Target, a colicin D immunity protein domain-containing protein from Opitutus sp. ER46: MSRPLGILEEGKMKKIHKDCIKKYIELIGQYDSGDIDASAFEVLYIRKFKRESIDLPKDVFEELDRLFGDVDAYSPDDRDRVIGSIDEGALRMSAKRTLSALRLVCGIT

Starting binder, a nanobody (VHH) of 115 residues: EVQLVESGGGLVQAGESLRLSCAASGSLEFFKRFGWYRQPPGKQREGVAAINAIGKTNYAESVKGRFAISKANAKNTVYLQMNSLRPEDTAVYYCKVTDVGVYYWGQGTQVTVSS

Predicted structure:
Amino acid sequence: MSRPLGILEEGKMKKIHKDCIKKYIELIGQYDSGDIDASAFEVLYIRKFKRESIDLPKDVFEELDRLFGDVDAYSPDDRDRVIGSIDEGALRMSAKRTLSALRLVCGIT
Amino acid sequence: EVQLVESGGGLVQAGESLRLSCAASGSLEFFKRFGWYRQPPGKQREGVAAINAIGKTNYAESVKGRFAISKANAKNTVYLQMNSLRPEDTAVYYCKVTDVGVYYWGQGTQVTVSS
Repeated sequence: MSRPLGILEEGKMKKIHKDCIKKYIELIGQYDSGDIDASAFEVLYIRKFKRESIDLPKDVFEELDRLFGDVDAYSPDDRDRVIGSIDEGALRMSAKRTLSALRLVCGIT
Repeated sequence: EVQLVESGGGLVQAGESLRLSCAASGSLEFFKRFGWYRQPPGKQREGVAAINAIGKTNYAESVKGRFAISKANAKNTVYLQMNSLRPEDTAVYYCKVTDVGVYYWGQGTQVTVSS
């Protein structure tokens, strides 16, 4: 059972934070819908997260960081499971969880 | 372009230790993950240990408690400390570096453990 993001005052979230979060929603949504594959998602997500300059709310950052950990652990090679990699099914589940959490924060269904 | 150079391999007796090094030269955009892999004689290459950019380590079950991976942050260098070596650890050991969008392999270093 995932913990929900902390109680956020949605009416008080800054526009710059909402705009930033919406861009993550767009990217993760493209992967969730199948518009991009896991390889493309891996590259785009890692670059976006590591280059993030916006000081996001703590709970949002922690959720993005958890997804980053799973993207980092993903490998298409089953032989990598012995050194801690996850498969695409696990990656998709993790991405879907983050997508749902971010949509809730921004009031998107 | 990145070149990886492994060193520290050699011939040792069972129960002894070796320390492997992997130095990356050239330009990388980001280091995502370092890994050690090995290819035993007549077998496929297999994962041994990995360390990610934040220092989280993972090990194959066959080496847990005997091998330790570490990273020298300023040098783009990773190490594999191999203790209590067994003949089954005999293999060519390879370093793999993952950057964003690319992977690099070293040329390998031979480790031979005699009984």

The site spans the target's helical residues from S39 to R51, a stretch including F68, D72 and D80, and loop residues such as I83 and G84. At the start, the binder's CDR1 forms salt bridges with target E42, R47 and D72, CDR2 meets target D72, I83 and G84, and V100 in CDR3 rests on target V43, I46 and R47. Numbering is sequential along each chain, without an antibody scheme, and all replacements are in the binder.

Every structure, gain, loss and tie described here is a computed estimate, not a measurement.

## Round 1: K32I and A53E

What happens when K32I in CDR1 is combined with A53E in CDR2?

Result: The pair ranks worse, and the starting design remains the running best. Binder K32 had a salt bridge with target E42 and lay against I46 and D72, while binder A53 only grazed target K50. The variant cannot be placed reliably. Losing a positive charge and adding a negative one may suit this partly acidic site poorly, but neither replacement is isolated.

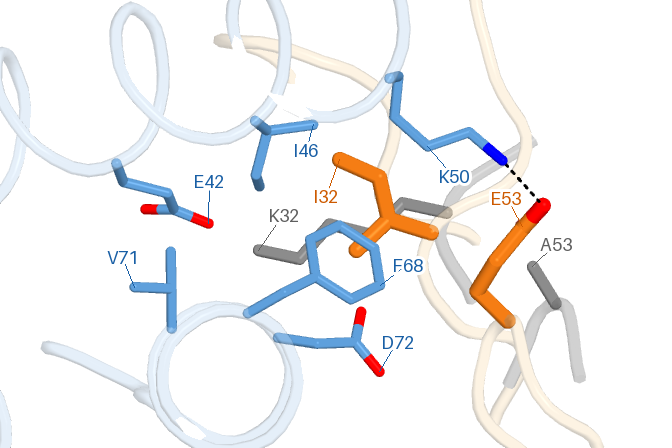
K32I and A53E near target E42, K50 and D72, with old side chains gray, new ones orange and target residues blue. The close-ups each come from a single predicted structure, whose polar contacts are dashed; the text follows the consensus of the predictions, so the two can differ.

## Round 2: N58K

How does N58K in CDR2 fare?

Result: It is predicted to weaken binding and is dropped. Binder N58 rests on target I83 and G84, whereas the lysine variant has no trustworthy pose. A long, charged side chain may fit badly against this uncharged patch.

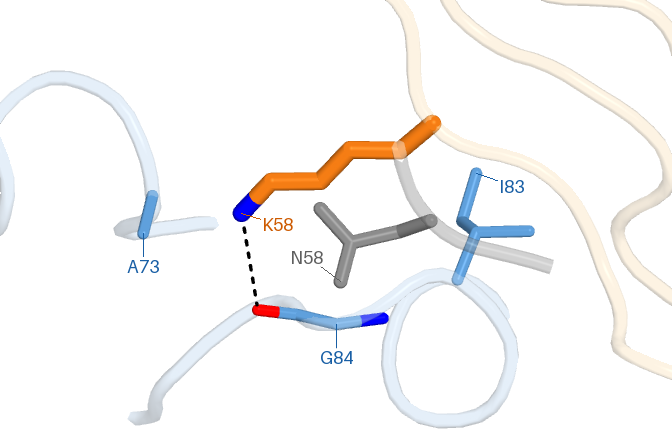
N58K beside target A73, I83 and G84.

## Round 3: N52R and Y103D

What do N52R in CDR2 and Y103D in CDR3 do together?

Result: They come out ahead in the prediction, and both enter the running best. At binder position 52, a hydrogen bond to target D72 becomes a salt bridge, with added packing on A73. Binder Y103 only brushed target E42, and D103 makes no lasting contact. Binder K32 loses its packing on target I46. Arginine's charge and reach are a plausible source of the gain, although this round cannot separate the replacements.

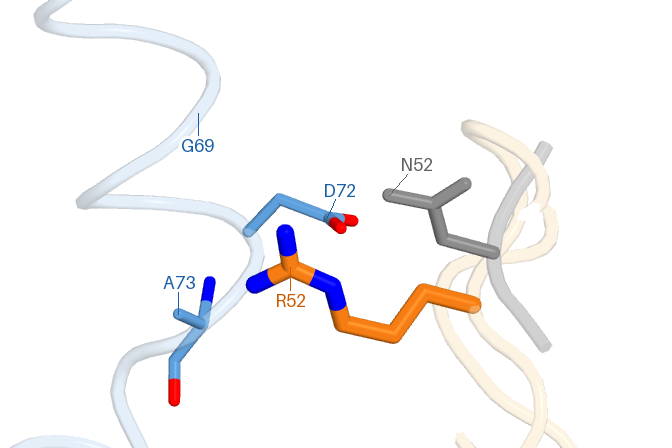
N52R with target G69, D72 and A73.

## Round 4: I54F

What is the effect of I54F in CDR2?

Result: The design ranks about the same, so the running best keeps isoleucine. Binder I54 lightly touches target F68 and D72, and phenylalanine settles against F68. Aromatic rings often pair well, but this contact brings no clear predicted benefit.

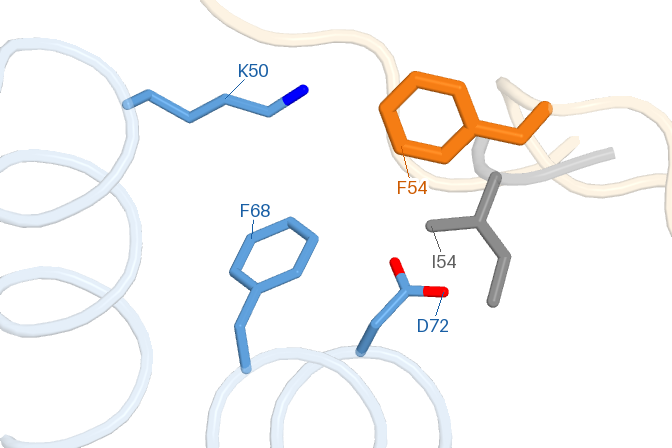
I54F near target K50, F68 and D72.

## Round 5: A53W

What about A53W, next door in CDR2?

Result: Predicted binding is essentially unchanged, and the replacement is not kept. Binder A53 has no persistent target contact, while tryptophan lies against target K50. There seems to be room for a large ring, with little reward for filling it.

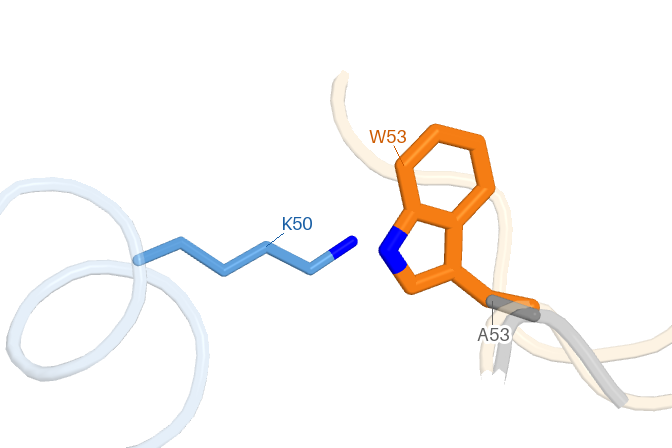
A53W beside target K50.

## Round 6: R33S

How does the binder respond to R33S in CDR1?

Result: The variant is expected to be a weaker binder and is set aside. In the running best, binder R33 hydrogen-bonds to the backbone of target D72 and Y74 and forms a salt bridge with D80. Serine merely grazes target V82, and the pose moves. Binder Y37 and R45 pick up target D80 and binder I54 packs on target F68, but binder E29 and F30 lose their hold on target R51, and F30 also leaves target K50. Serine probably lacks the length and charge to anchor the loop.

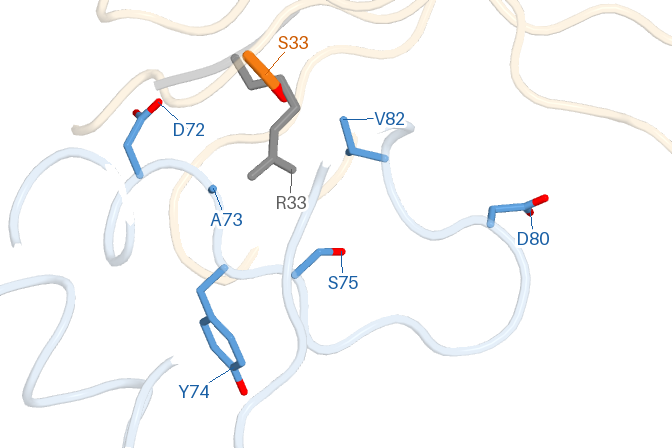
R33S with target D72, Y74, D80 and V82.

## Round 7: N58I and Y59S

Where do N58I and Y59S, both in CDR2, leave the design?

Result: It falls behind in the prediction, and neither is retained. Binder I58 covers target I83 and G84 as asparagine did, and position 59 still only skims target V82 and I83. Elsewhere, binder R33 gains a hydrogen bond to the target A73 backbone, but binder E29 loses its salt bridges with target R47 and R51, and binder A50 leaves target I83. These indirect losses may matter, though they cannot be traced to either replacement.

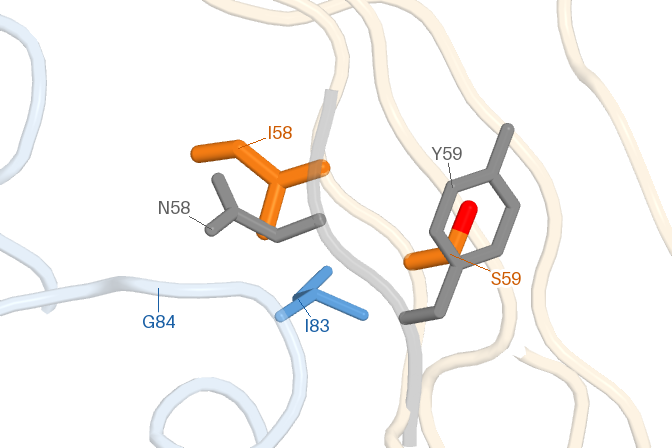
N58I and Y59S near target I83 and G84.

## Round 8: V100G

What follows from V100G in CDR3?

Result: The replacement is predicted to strengthen binding and joins the running best. Valine packed on target V43 and I46, while glycine hardly reaches V43. Binder R33, however, gains salt bridges with target E42 and D72 and a hydrogen bond to the V71 backbone. Binder K32 gives up its bonds to target E42 and V71, and binder E29 its bridge to target R47. Less bulk or a more flexible loop may let R33 settle into the acidic patch.

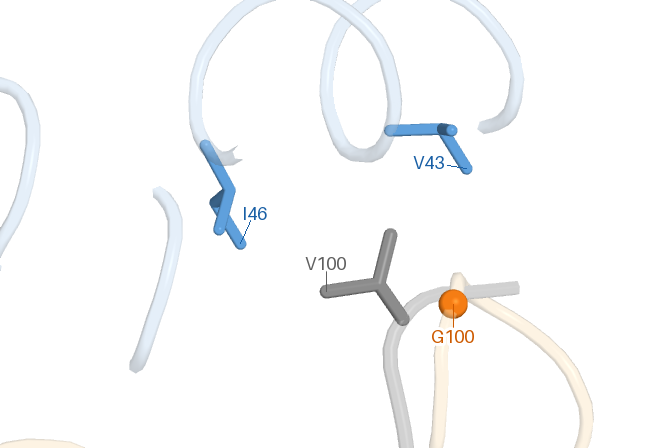
V100G beside target V43 and I46.

## Round 9: F30Q and A50M

How do F30Q in CDR1 and A50M in CDR2 fare as a pair?

Result: They rank far worse and are discarded. Binder F30 lay against target R47, a contact glutamine does not keep, while methionine touches target I83 as alanine did. The binder shifts, breaking R33's salt bridge to target D72 and its bond to the V71 backbone, along with R52's bond to the target G84 backbone. Binder K96 gains a bridge to target D77, but like charges now meet: binder R45 with target R79, and binder D103 with target D77. Either the lost ring or the added bulk could drive the shift.

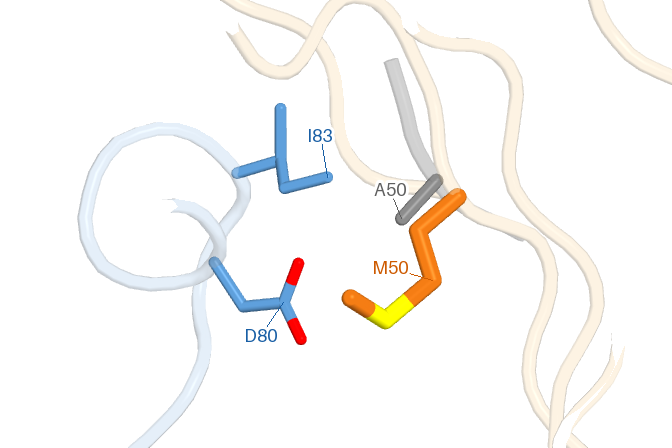
A50M with target D80 and I83.

## Round 10: R33K and N58L

What happens with R33K in CDR1 plus N58L in CDR2?

Result: Binding is predicted to weaken, so the running best stands. Lysine keeps the salt bridges to target E42 and D72 but misses arginine's hydrogen bond to the V71 backbone. Leucine holds target I83 without G84, and binder A50 loses target I83. Small losses at both positions may add up, but their shares are unknown.

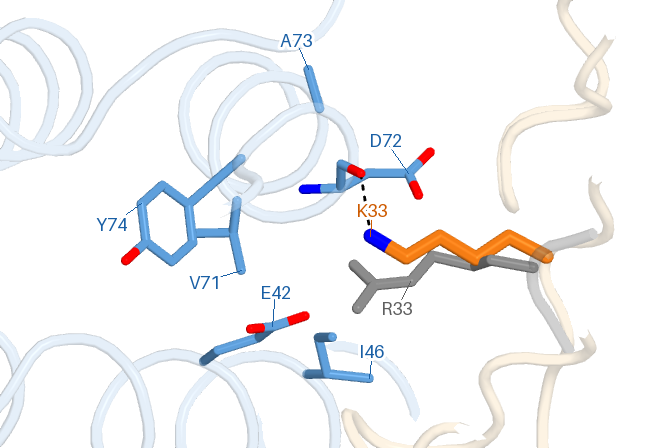
R33K among target E42, V71 and D72.

## Round 11: A53H and G101Y

What comes of pairing A53H in CDR2 with G101Y in CDR3?

Result: This design ranks worse and is not carried forward. Binder A53 now has a backbone hydrogen bond to target D72, and histidine instead packs on target K50. Binder G101 only brushed target E42 and V43, whereas tyrosine covers S39, A40 and V43. The pose changes, with binder K32 taking target E42 and V71 from binder R33, which also loses its bridge to target D72. The added bulk may undo the arrangement reached in round 8.

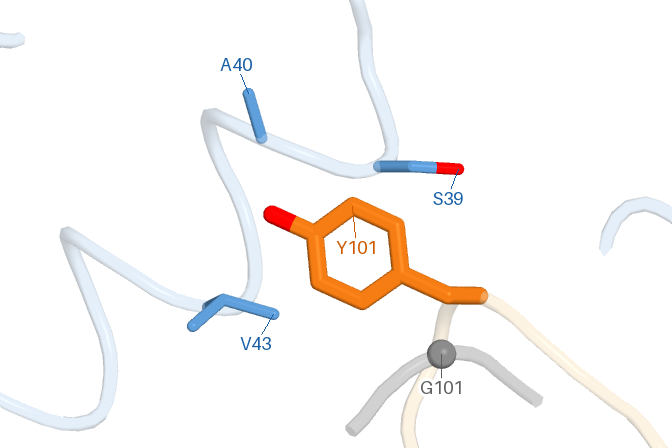
G101Y near target S39, A40 and V43, with the old binder laid onto the new pose.

## Round 12: T98R

What does T98R in CDR3 do?

Result: The variant is expected to be a stronger binder and becomes the running best. Threonine had no stable target contact. Arginine forms a salt bridge with target E42 and rests on P76, and binder E29 regains its bridge to target R47. A long, positive side chain apparently reaches an acidic partner that threonine cannot.

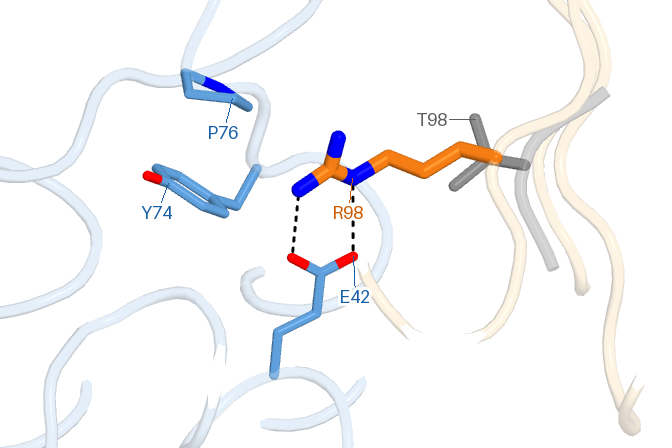
T98R with target E42, Y74 and P76.

## Round 13: V102K

How does V102K, also in CDR3, compare?

Result: It comes out level in the prediction, and valine stays. Neither side chain engages the target consistently, although binder F31 gains packing on target D72. Extra positive charge seems to offer little without a partner in reach.

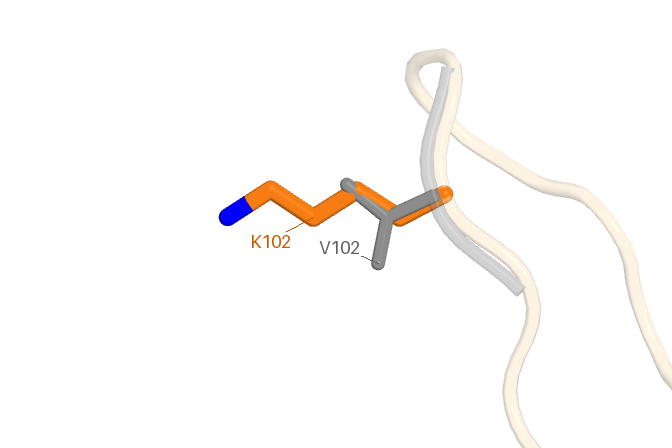
V102K, with no target residue close enough to be drawn.

## Round 14: G55D

What is the outcome of G55D in CDR2?

Result: The ranking hardly moves, and the replacement is left out. Neither glycine nor aspartate holds a target contact. Binder I54 gains packing on target D72 while binder F30 loses target R51, changes that may offset each other.

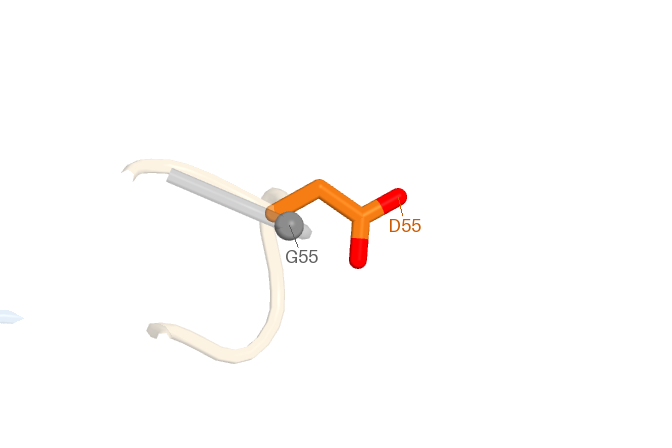
G55D, with no target residue near enough to show.

## Round 15: R33K and R52W

How does the design fare with R33K in CDR1 and R52W in CDR2?

Result: It comes out behind in the prediction, and both arginines stay. Binder K33 keeps the bridge to target E42 and adds a bond to the Y74 backbone, but loses the bridge to D72. Binder R52 by now packs on target D72 and A73 and hydrogen-bonds to the backbone of I83 and G84. Tryptophan packs on target D72, A73 and G84 without those bonds, and binder I54 gains contact with target D72. Added packing seems not to repay the lost polar contacts, though neither replacement is isolated.

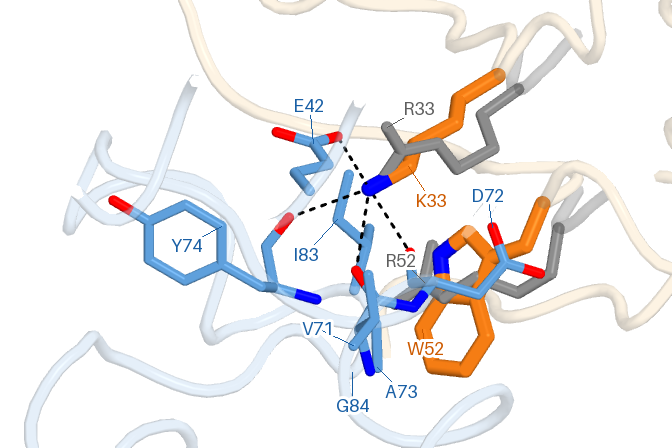
R33K and R52W with target E42, D72, I83 and G84.

## Round 16: R52N

What happens when R52N alone restores the original CDR2 residue?

Result: The reversal is predicted to weaken binding and is rejected. Asparagine packs on target D72 but loses A73 and the backbone bonds to I83 and G84. This supports a contribution from binder R52 itself, probably through its reach.

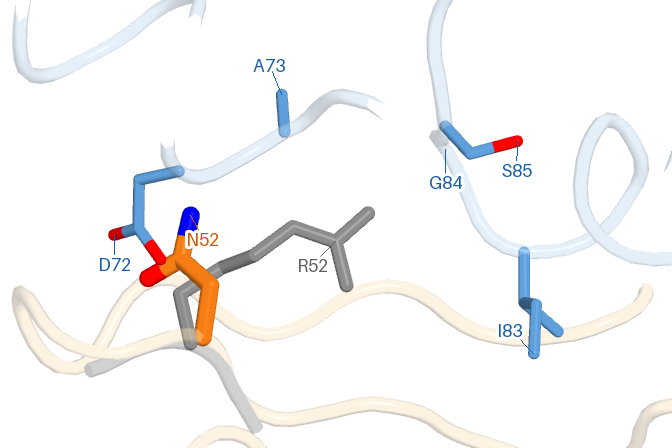
R52N near target D72, A73, I83 and G84.

## Round 17: R52T

And how does R52T fare at the same position?

Result: It ranks worse than the running best, which keeps arginine. Threonine packs on target D72 and hydrogen-bonds to it, yet gives up A73, I83 and G84. Like asparagine, it appears too short to link these parts of the target.

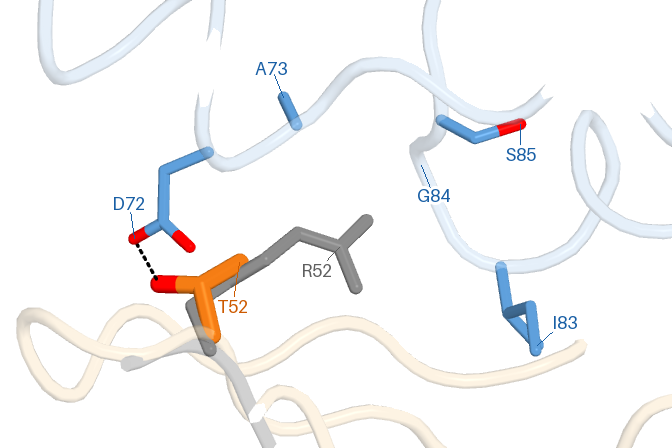
R52T near target D72, A73, I83 and G84.

## Round 18: R33W and G101A

What do R33W in CDR1 and G101A in CDR3 do together?

Result: The variant is expected to be a far weaker binder, and neither replacement is kept. Tryptophan rests on target D80, abandoning arginine's bonds to E42, V71 and D72, while alanine packs on target S39, which glycine only grazed. Binder A53 loses its backbone bond to target D72. In CDR1, binder E29 trades target R47 for R51, binder F30 trades target R51 for V43, and binder K32 bridges to target E42. Losing the R33 network is the likeliest cause, but G101A may contribute.

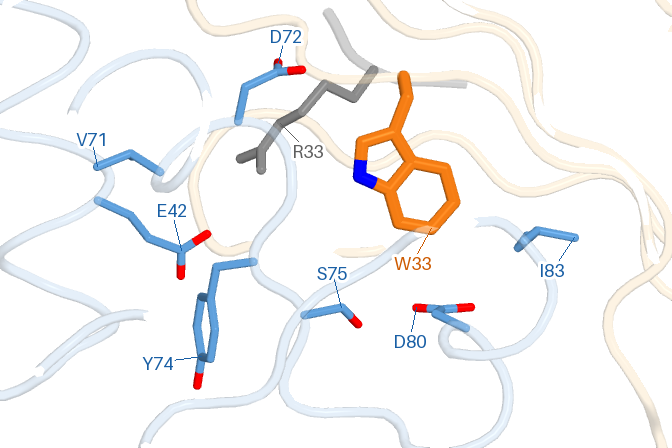
R33W among target E42, V71, D72 and D80.

## What the target wants

The overall best design comes from round 12 and carries N52R, T98R, V100G and Y103D. It ranks far better than the start, and its predicted interface is moderately confident.

Final sequence: EVQLVESGGGLVQAGESLRLSCAASGSLEFFKRFGWYRQPPGKQREGVAAIRAIGKTNYAESVKGRFAISKANAKNTVYLQMNSLRPEDTAVYYCKVRDGGVDYWGQGTQVTVSS

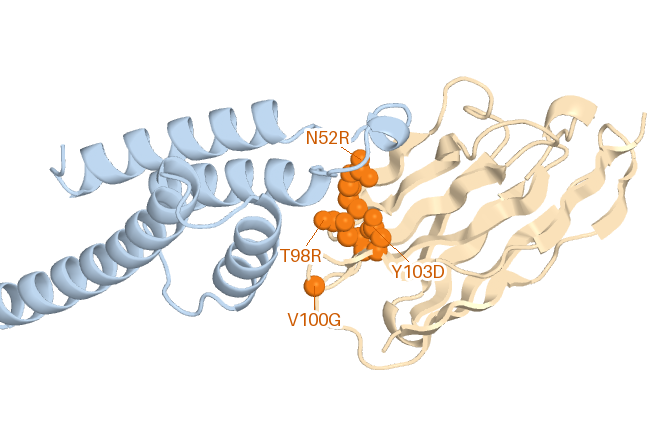
The final complex, with the target pale blue, the binder pale orange and side chains that differ from the start as orange spheres.

The predictions favor long, positive side chains that reach the target's acidic residues and exposed backbone. Binder R33 ties together target E42, V71 and D72, binder R52 spans from target D72 to the I83 and G84 backbone, and binder R98 adds a bridge to target E42. Glycine is favored over valine at binder position 100, perhaps because it helps R33 settle.

Around this core, binder K96 pairs with target D80 and binder E29 with target R47. Binder F30 and F31 cover target R51, I46 and K50, binder I54 meets target F68, and binder Y37, A50 and N58 gather around target I83.

The predictions argue against short side chains at binder positions 33 and 52 and against lysine at 58. Lysine or tryptophan at 33, hydrophobic residues at 58, larger residues at 50 or 101 and loss of F30 also warrant caution, although each was tried only in a pair. Larger aromatic rings at 53 or 54 and added charges at 55 or 102, tried singly, bring no clear predicted gain.